# Editing a helical minibinder against human C11orf68

A phenylalanine sits on a loop near the start of the target chain, offering an aromatic ring to a binding site built largely from helices. The target is the human UPF0696 protein C11orf68, and the binder is a helical miniprotein of 97 residues. None of these binders has been made or assayed, and all structures and outcomes are computed.

Target sequence: EDGFTAEHLAAEAMAADMDPWLVFDARTTPATELDAWLAKYPPSQVTRYGDPGSPNSEPVGWIAVYGQGYSPNSGDVQGLQAAWEALQTSGRPITPGTLRQLAITHHVLSGKWLMHLAPGFKLDHAWAGIARAVVEGQLQVAKVSPRAKEGGRQVICVYTDDFTDRLGVLEADSAIRAAGIKCLLTYKPDVYTYLGIYRANRWHLCPTLYESRFQLGGSARGSRVLDRANNVELT

Starting binder: DPEEVEKLIEKLIELIRRALERAEELAEEGRVDEAIWLLIKARIIAYIYAELTGDPELVREVTREAVEILREIAEKTGDPKAEEALKLAEEALKSVE

Predicted structure:
């Protein structure tokens, strides 16, 4: 039906990147101001284009929180893009291993846990928990999409600095669960985002590296993490 | 759905125009890294357009514009990142002409 899902996602991502962001930056803003900021800009009420009655009057691409230790390092993105373009014309097969090697070679190693939630209390509560975890130092950086006019699901992205560091990725999953989040999480390396590769792309690449499912019982804050490429449980 | 494809194509063209204009503004403000990043994104969108339409001309046009913007940045600033980006863009332009 929709054979252009990756193209639509890339277009929407670029549009959001170019519009203004609402940012709480713990590097420059006291932690005591976080609760007021969260109350002013709940993601279920911040609208993508500044609808009447919303807290924002201008378009908002993303709502973000930066931790005190956040130090952006995007790596060699120019070299990555050039190598990707050359690879596409080379006739060589394009596989998940190809993307992993490009990311490593060019030091574009960041990635993110994603969760999708409908607008409302659950979304706003989850975001507040994540935002507090970032300001308190358990997580580095997170963002959440604003409310779309049609009211579809919104996404929270929780970043990690190295998708090849399995322990670091699992530690971020644990921090998300400690914030009370029980929904499905999926993990996508940023290399896919920088190259414009989304689900249903023409190379049939799966940008999701890991899945995390909340695990009931014993340690109620635990989760089961599946490596999607090898269908192997990591936890 | 031909109407959904046409709407997507129009959106891609508009995003490219915004990105190129914004990259020029960032270059004027001396924000070289951000300008380069937007030029990279514009080329990504141009390739999506080419795949949807079968027409590679927009990739050539966006690449020519990126070369022009990067050349101006490199000349005004001498920034090594701009000089490297210009070299890569010039190589890319040769490969599509």
């Amino acid at each position: 039906e929709d054979g252009f899902t990756a193209e639509h996602l890339a277009a929407e991502a670029m549009a959001a990147d170019m519009d203004p962001w609402l940012v709480f930056d713990a590097r420059t803003t006291p932690a005591t101001e976080l609760d007021a900021w969260l109350a002013k800009y709940p993601p279920s009420q911040v609208t993508r284009y500044g609808d009447p009655g919303s807290p924002n009057s201008e378009p908002v691409g993303w709502i973000a929180v930066y931790g005190q230790g956040y130090s952006p390092n995007s790596g060699d993105v120019q070299g990555l893009q050039a190598a990707w373009e050359a690879l596409q014309t080379s006739g060589r097969p394009i596989t998940p291993g190809t993307l992993r090697q490009l990311a490593i070679t060019h030091h574009v190693l960041s990635g993110k846990w994603l969760m999708h939630l409908a607008p409302g209390f659950k979304l706003d509560h989850a975001w507040a928990g994540i935002a507090r975890a970032v300001v308190e130092g358990q997580l580095q950086v997170a963002k959440v999409s604003p409310r779309a006019k049609e009211g579809g699901r919104q996404v929270i992205c929780v970043y990690t600095d190295d998708f090849t560091d399995r322990l670091g990725v699992l530690e971020a999953d644990s921090a998300i669960r400690a914030a009370g989040i029980k929904c499905l999480l999926t993990y996508k390396p940023d290399v896919y985002t920088y190259l414009g590769i989304y689900r249903a792309n023409r190379w049939h690449l799966c940008p999701t590296l890991y899945e995390s499912r909340f695990q009931l019982g014993g340690s109620a804050r635990g989760s089961r993490v599946l490596d999607r490429a090898n269908n192997v449980e990591l936890t | 759905d031909p109407e959904e494809v046409e709407k997507l194509i129009e959106k891609l063209i508009e995003l490219i125009r915004r990105a190129l204009e914004r990259a020029e503004e960032l270059a004027e403000e001396g924000r070289v890294d951000e300008a380069i990043w937007l030029l990279i994104k514009a080329r990504i969108i141009a390739y999506i357009y080419a795949e949807l339409t079968g027409d590679p001309e927009l990739v050539r046009e966006v690449t020519r514009e990126a070369v022009e913007i990067l050349r101006e940045i490199a000349e005004k600033t001498g920034d090594p990142k701009a000089e490297e980006a210009l070299k890569l863009a010039e190589e890319a332009l040769k490969s599509v002409e």

Every edit is to the binder. Each candidate is built on and compared with the reference, the best design so far.

## p.Lys11Ser

Binder Lys11, in helix 1, rests against target Ala11. What happens when this long, charged side chain becomes a serine?

Computed binding goes up greatly, and this candidate becomes the reference. Serine only grazes target Ala11. Elsewhere, binder Trp37 reaches target Ser74, and the backbone of binder Ile40 hydrogen-bonds to target Gln81. The smaller residue may let helix 2 settle more favorably.

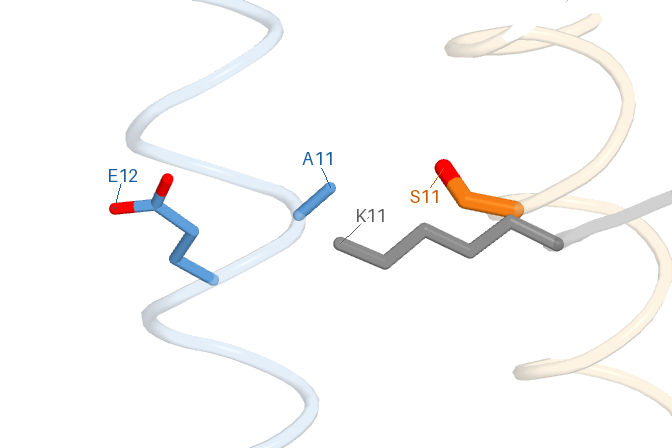
The p.Lys11Ser edit, with the old side chain in gray, the new one in orange, and target Ala11 and Glu12 in blue. Only one of the repeated predictions is pictured each time, with dashes for its possible hydrogen bonds; the text goes by what most predictions agree on, which may be fewer bonds.

## p.Ser11Lys, p.Thr63Ile and p.Ser95Ala

Binder Ser11 and Thr63 (helix 3) graze target Ala11 and Glu85, respectively. Binder Ser95 (helix 4) meets target Ala86 and makes a backbone hydrogen bond to target Thr89. How does replacing all three fare?

The candidate ranks worse and is set aside. Lysine lies against target Ala11 again, but binder Ile63 and Ala95 make no lasting contact, and the hydrogen bond from binder Ile40 disappears. Lost hydrogen bonds may contribute, though no single edit can be blamed.

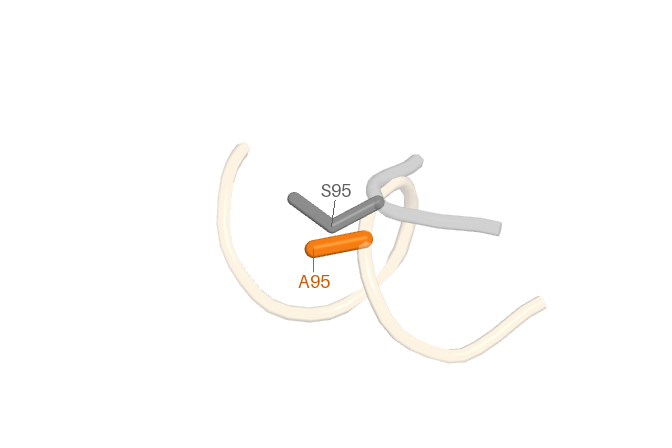
The p.Ser95Ala edit, with the old binder laid onto the new pose and no target residue near enough to draw.

## p.Leu52Met

Binder Leu52, in helix 2, leans on target Phe4. Can an unbranched methionine do the same job?

Predicted binding is much weaker, so leucine stays. Methionine touches target Glu7 instead, and binder Val5 also loses target Phe4. Reduced hydrophobic cover for the ring is a plausible cause.

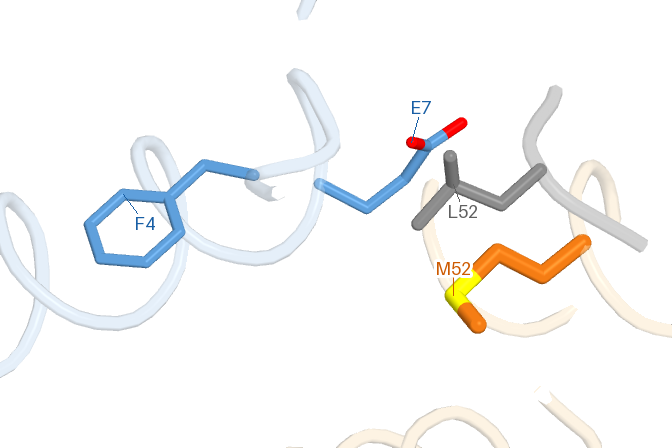
The p.Leu52Met edit beside target Phe4 and Glu7.

## p.Val5Lys and p.Ile36Lys

Binder Val5 (helix 1) contacts target Phe4, and binder Ile36 (helix 2) contacts target Gln78. What follows when both become lysine?

The pair is predicted to be tolerated, with no clear gain, and the reference stands. Binder Lys5 has no stable partner, and binder Lys36 only brushes target Gln78. New contacts from helix 4, including a backbone hydrogen bond from binder Ala85 to target Gln78, may offset these losses.

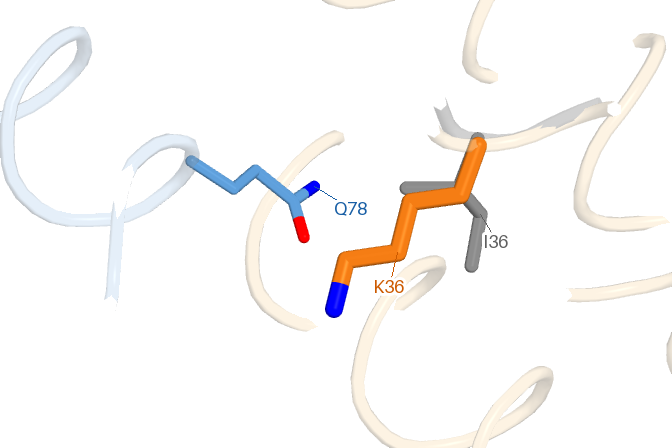
The p.Ile36Lys edit beside target Gln78.

## p.Ser11Lys, p.Ala50Glu and p.Leu52Met

Binder Ser11 skims target Ala11, binder Ala50 (helix 2) has no regular partner, and binder Leu52 meets target Phe4. What do two added charges and a methionine do?

Computed binding is essentially unchanged, and the edits are not kept. Binder Lys11 forms a salt bridge with target Glu12, as does binder Glu50 with target Arg202. This time methionine touches target Phe4 as well as Glu7. Either the charge pairs or the retained ring contact could explain why methionine's earlier penalty does not show.

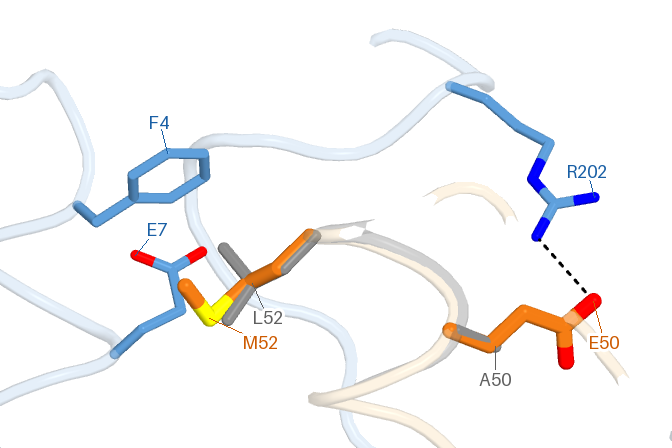
The p.Leu52Met and p.Ala50Glu edits with target Phe4, Glu7 and Arg202.

## p.Leu52Trp

Binder Leu52 still sits against target Phe4. How does a large aromatic side chain fare there?

It ranks worse, and leucine is retained. Tryptophan spans target Gly3, Phe4 and Glu7, but binder Arg18 loses its salt bridge to target Asp19, and binder Ser95 its hydrogen bond to target Thr89. Accommodating the bulk may disturb distant contacts, so touching the ring is apparently not enough.

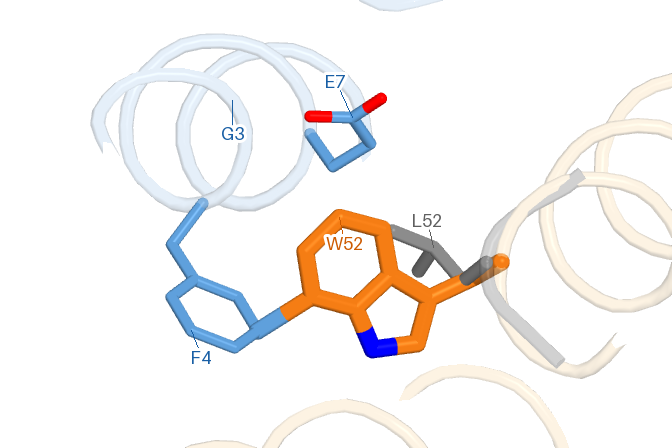
The p.Leu52Trp edit with target Gly3, Phe4 and Glu7.

## p.Val5Lys, p.Arg43Lys and p.Thr63Met

Binder Val5 touches target Phe4. Binder Arg43 (helix 2) lies against target Gln81 and pairs with target Glu85, which binder Thr63 scarcely reaches. What comes of editing the three together?

Predicted binding is slightly stronger, and all three edits enter the reference. Binder Lys5 keeps the ring contact, presumably through its hydrocarbon stem. Binder Lys43 preserves the salt bridge, and both it and binder Met63 nestle against target Glu85. A closer fit around that glutamate may help, but the edits cannot be credited separately.

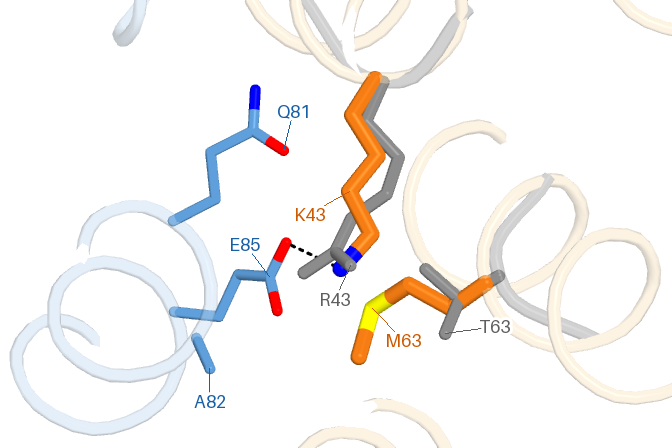
The p.Arg43Lys and p.Thr63Met edits with target Gln81, Ala82 and Glu85.

## p.Lys43Arg and p.Leu88Ile

Binder Lys43 engages target Gln81 and Glu85, while binder Leu88 (helix 4) meets target Gln78. Do two conservative edits matter?

The candidate ranks about level with the reference, which stays. Arginine maintains the salt bridge to target Glu85, and isoleucine still meets target Gln78. Preserving charge and hydrophobic character probably explains the tolerance.

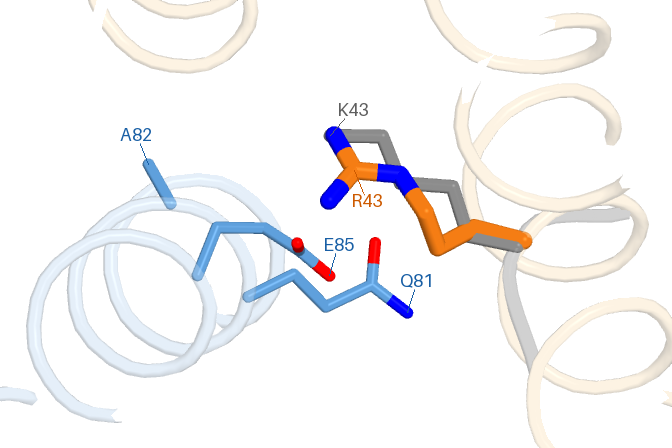
The p.Lys43Arg edit with target Gln81, Ala82 and Glu85.

## p.Ser11Lys, p.Ala50Glu and p.Leu88Ile

In this reference, binder Ser11 and Ala50 have no persistent target contact, and binder Leu88 touches target Gln78. What does this combination do?

Computed binding goes down sharply, and the edits are dropped. Lysine meets target Ala11 and isoleucine keeps target Gln78, but neither new charge forms a salt bridge with the target. Binder Ile40 loses its hydrogen bond to target Gln81, and binder Lys43 also parts from that residue. Unpaired charges and a looser helix 2 may share the blame.

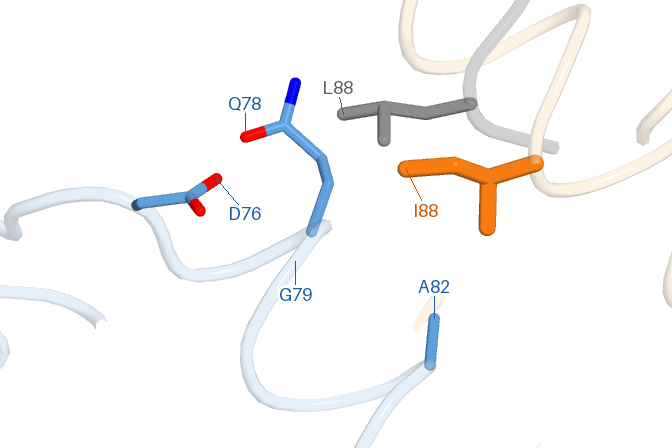
The p.Leu88Ile edit with target Asp76, Gln78, Gly79 and Ala82.

## p.Ile48His and p.Ala85His

Binder Ile48 (helix 2) fits against target Glu7, Gly196 and Tyr198, and the backbone of binder Ala85 hydrogen-bonds to target Gln78. How are histidines received at these positions?

They are predicted to be very damaging and are not kept. The binder shifts on the target. Binder His48 contacts target Glu7, Ala10 and Gly196 but loses Tyr198, while binder His85 only brushes target Gly75 and Gln78, without the hydrogen bond. A polar ring probably fits poorly at one or both sites.

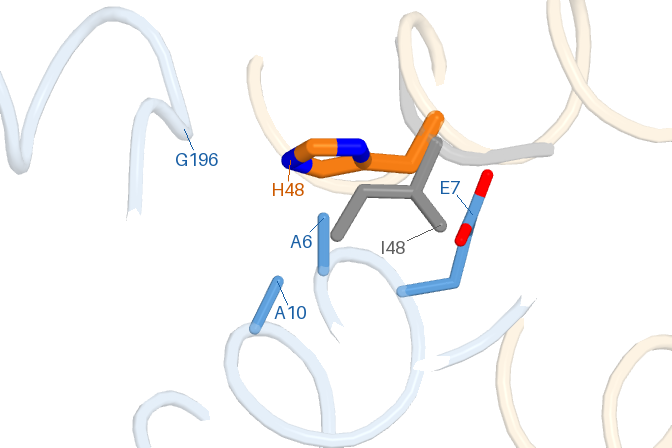
The p.Ile48His edit with target Ala6, Glu7, Ala10 and Gly196, the old binder laid onto the new pose.

## p.Ser11Lys and p.Ser95Ala

Binder Ser11 lacks a steady partner, and binder Ser95 now only skims target Ala86 and Thr89. What happens when both serines go?

Predicted binding holds steady, and the reference is unchanged. Lysine forms a salt bridge with target Glu12, and alanine keeps the same faint contacts as serine. The charge pair may compensate for lysine's size, while position 95 seems to have little to lose here.

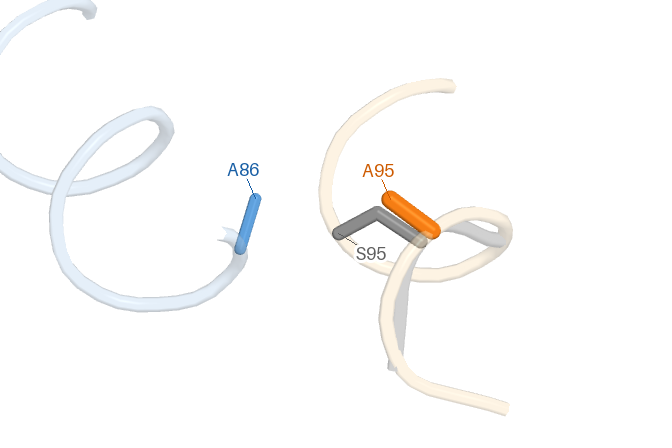
The p.Ser95Ala edit beside target Ala86.

## p.Ser11Lys, p.Ile36Lys and p.Leu88Ile

Binder Ser11 and Ile36 make no lasting target contact, and binder Leu88 rests on target Gln78. How do two lysines and an isoleucine compare?

They rank slightly better, and all three are carried forward. Binder Lys11 touches target Ala11 and bridges to target Glu12. Binder Ile88 holds target Gln78, which binder Lys36 grazes, and binder Ser95 regains its hydrogen bond to target Thr89.

No edit is isolated, but candidates that restore binder Lys11 hold level or improve when it pairs with target Glu12, and fall when it does not. Its value may depend on that salt bridge.

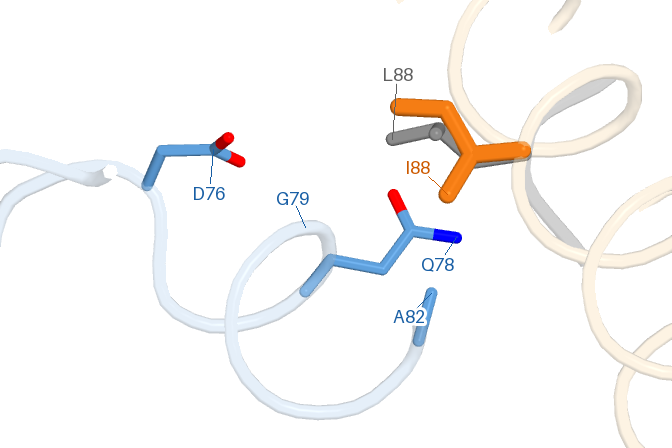
The p.Leu88Ile edit near target Asp76, Gln78, Gly79 and Ala82.

## p.Ile44Met, p.Tyr47Lys and p.Val96Ser

In helix 2, binder Ile44 contacts target Met14 and Tyr194, and binder Tyr47 lies across target Gln81, Trp84, Glu85 and Leu195, hydrogen-bonding to the glutamate. Binder Val96 (helix 4) meets target Glu85 and Thr89. What is the effect of replacing them?

Predicted binding is far weaker, so the reference remains. Binder Met44 trades target Met14 for Thr193, and binder Ser96 has no stable contact. Binder Lys47 forms a salt bridge with target Glu85 but loses the tyrosine's broad footprint. The charge pair seems unable to repay the combined loss of packing.

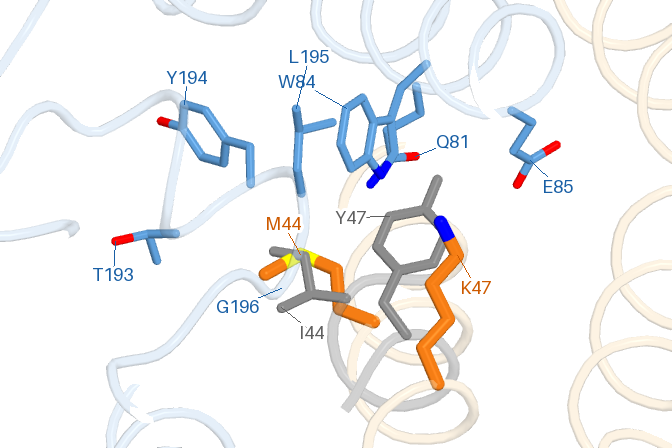
The p.Tyr47Lys and p.Ile44Met edits with target residues including Gln81, Trp84, Glu85, Thr193, Tyr194 and Leu195.

## p.Arg18Tyr and p.Lys43Arg

Binder Arg18 (helix 1) touches target Met18 and pairs with target Asp19. Binder Lys43 engages target Gln81 and Glu85. Where do tyrosine and arginine leave the design?

Computed binding goes down slightly, and neither edit is kept. Tyrosine retains target Met18 but cannot form the salt bridge, and binder Lys11 also loses its bridge to target Glu12. Binder Arg43 still pairs with target Glu85 and is tolerated in an earlier combination, so the tyrosine is the likelier cause, though this is unproven.

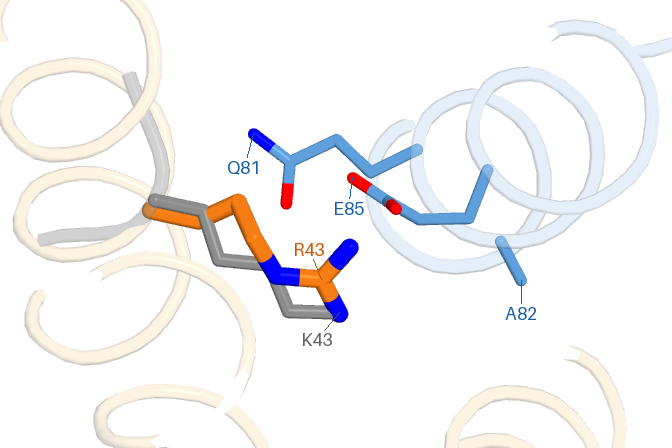
The p.Lys43Arg edit near target Gln81, Ala82 and Glu85.

## What this target wants from a binder

The best design is the candidate produced by p.Ser11Lys, p.Ile36Lys and p.Leu88Ile. It ranks far better than the start, and its interface is predicted with confidence. With binder position 11 back to lysine, its net edits are p.Val5Lys, p.Ile36Lys, p.Arg43Lys, p.Thr63Met and p.Leu88Ile.

Final binder: DPEEKEKLIEKLIELIRRALERAEELAEEGRVDEAKWLLIKAKIIAYIYAELTGDPELVREVMREAVEILREIAEKTGDPKAEEALKIAEEALKSVE

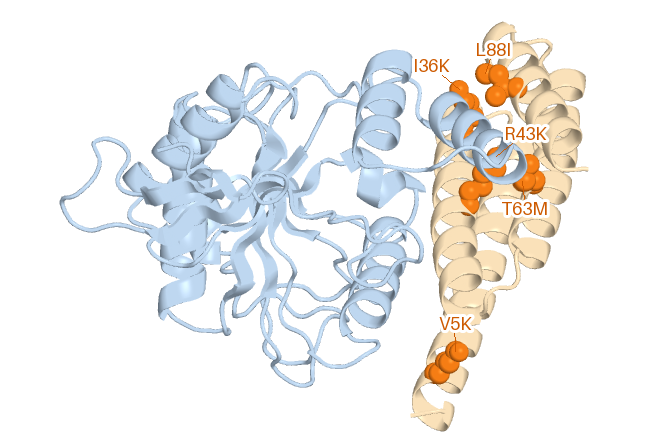
The whole final complex, with the target in pale blue, the binder in pale orange, and side chains that differ from the start as orange spheres.

The predictions favor a hydrophobic and aromatic face on binder helix 2: Ile44 against target Met14 and Tyr194, Tyr47 against target Trp84 and Leu195, Ile48 against target Tyr198, and Leu52 against target Phe4. Of these, only the leucine is supported by single edits. Binder Trp37 and Ile40 extend this face but are never varied.

Around it, they favor positive side chains that reach the target's acids: binder Arg18 to target Asp19, lysine or arginine at binder position 43 to target Glu85, and the unvaried binder Lys41 to target Asp17. Binder position 11 suits either a small serine or a lysine that pairs with target Glu12. On helix 4, binder position 88 accepts leucine or isoleucine against target Gln78.

The predictions disfavor methionine or tryptophan as a lone edit at binder position 52, histidines together at 48 and 85, and the combined replacement of binder Ile44, Tyr47 and Val96 with more flexible or polar residues. Added charge looks most useful when it finds a partner and leaves the existing packing intact.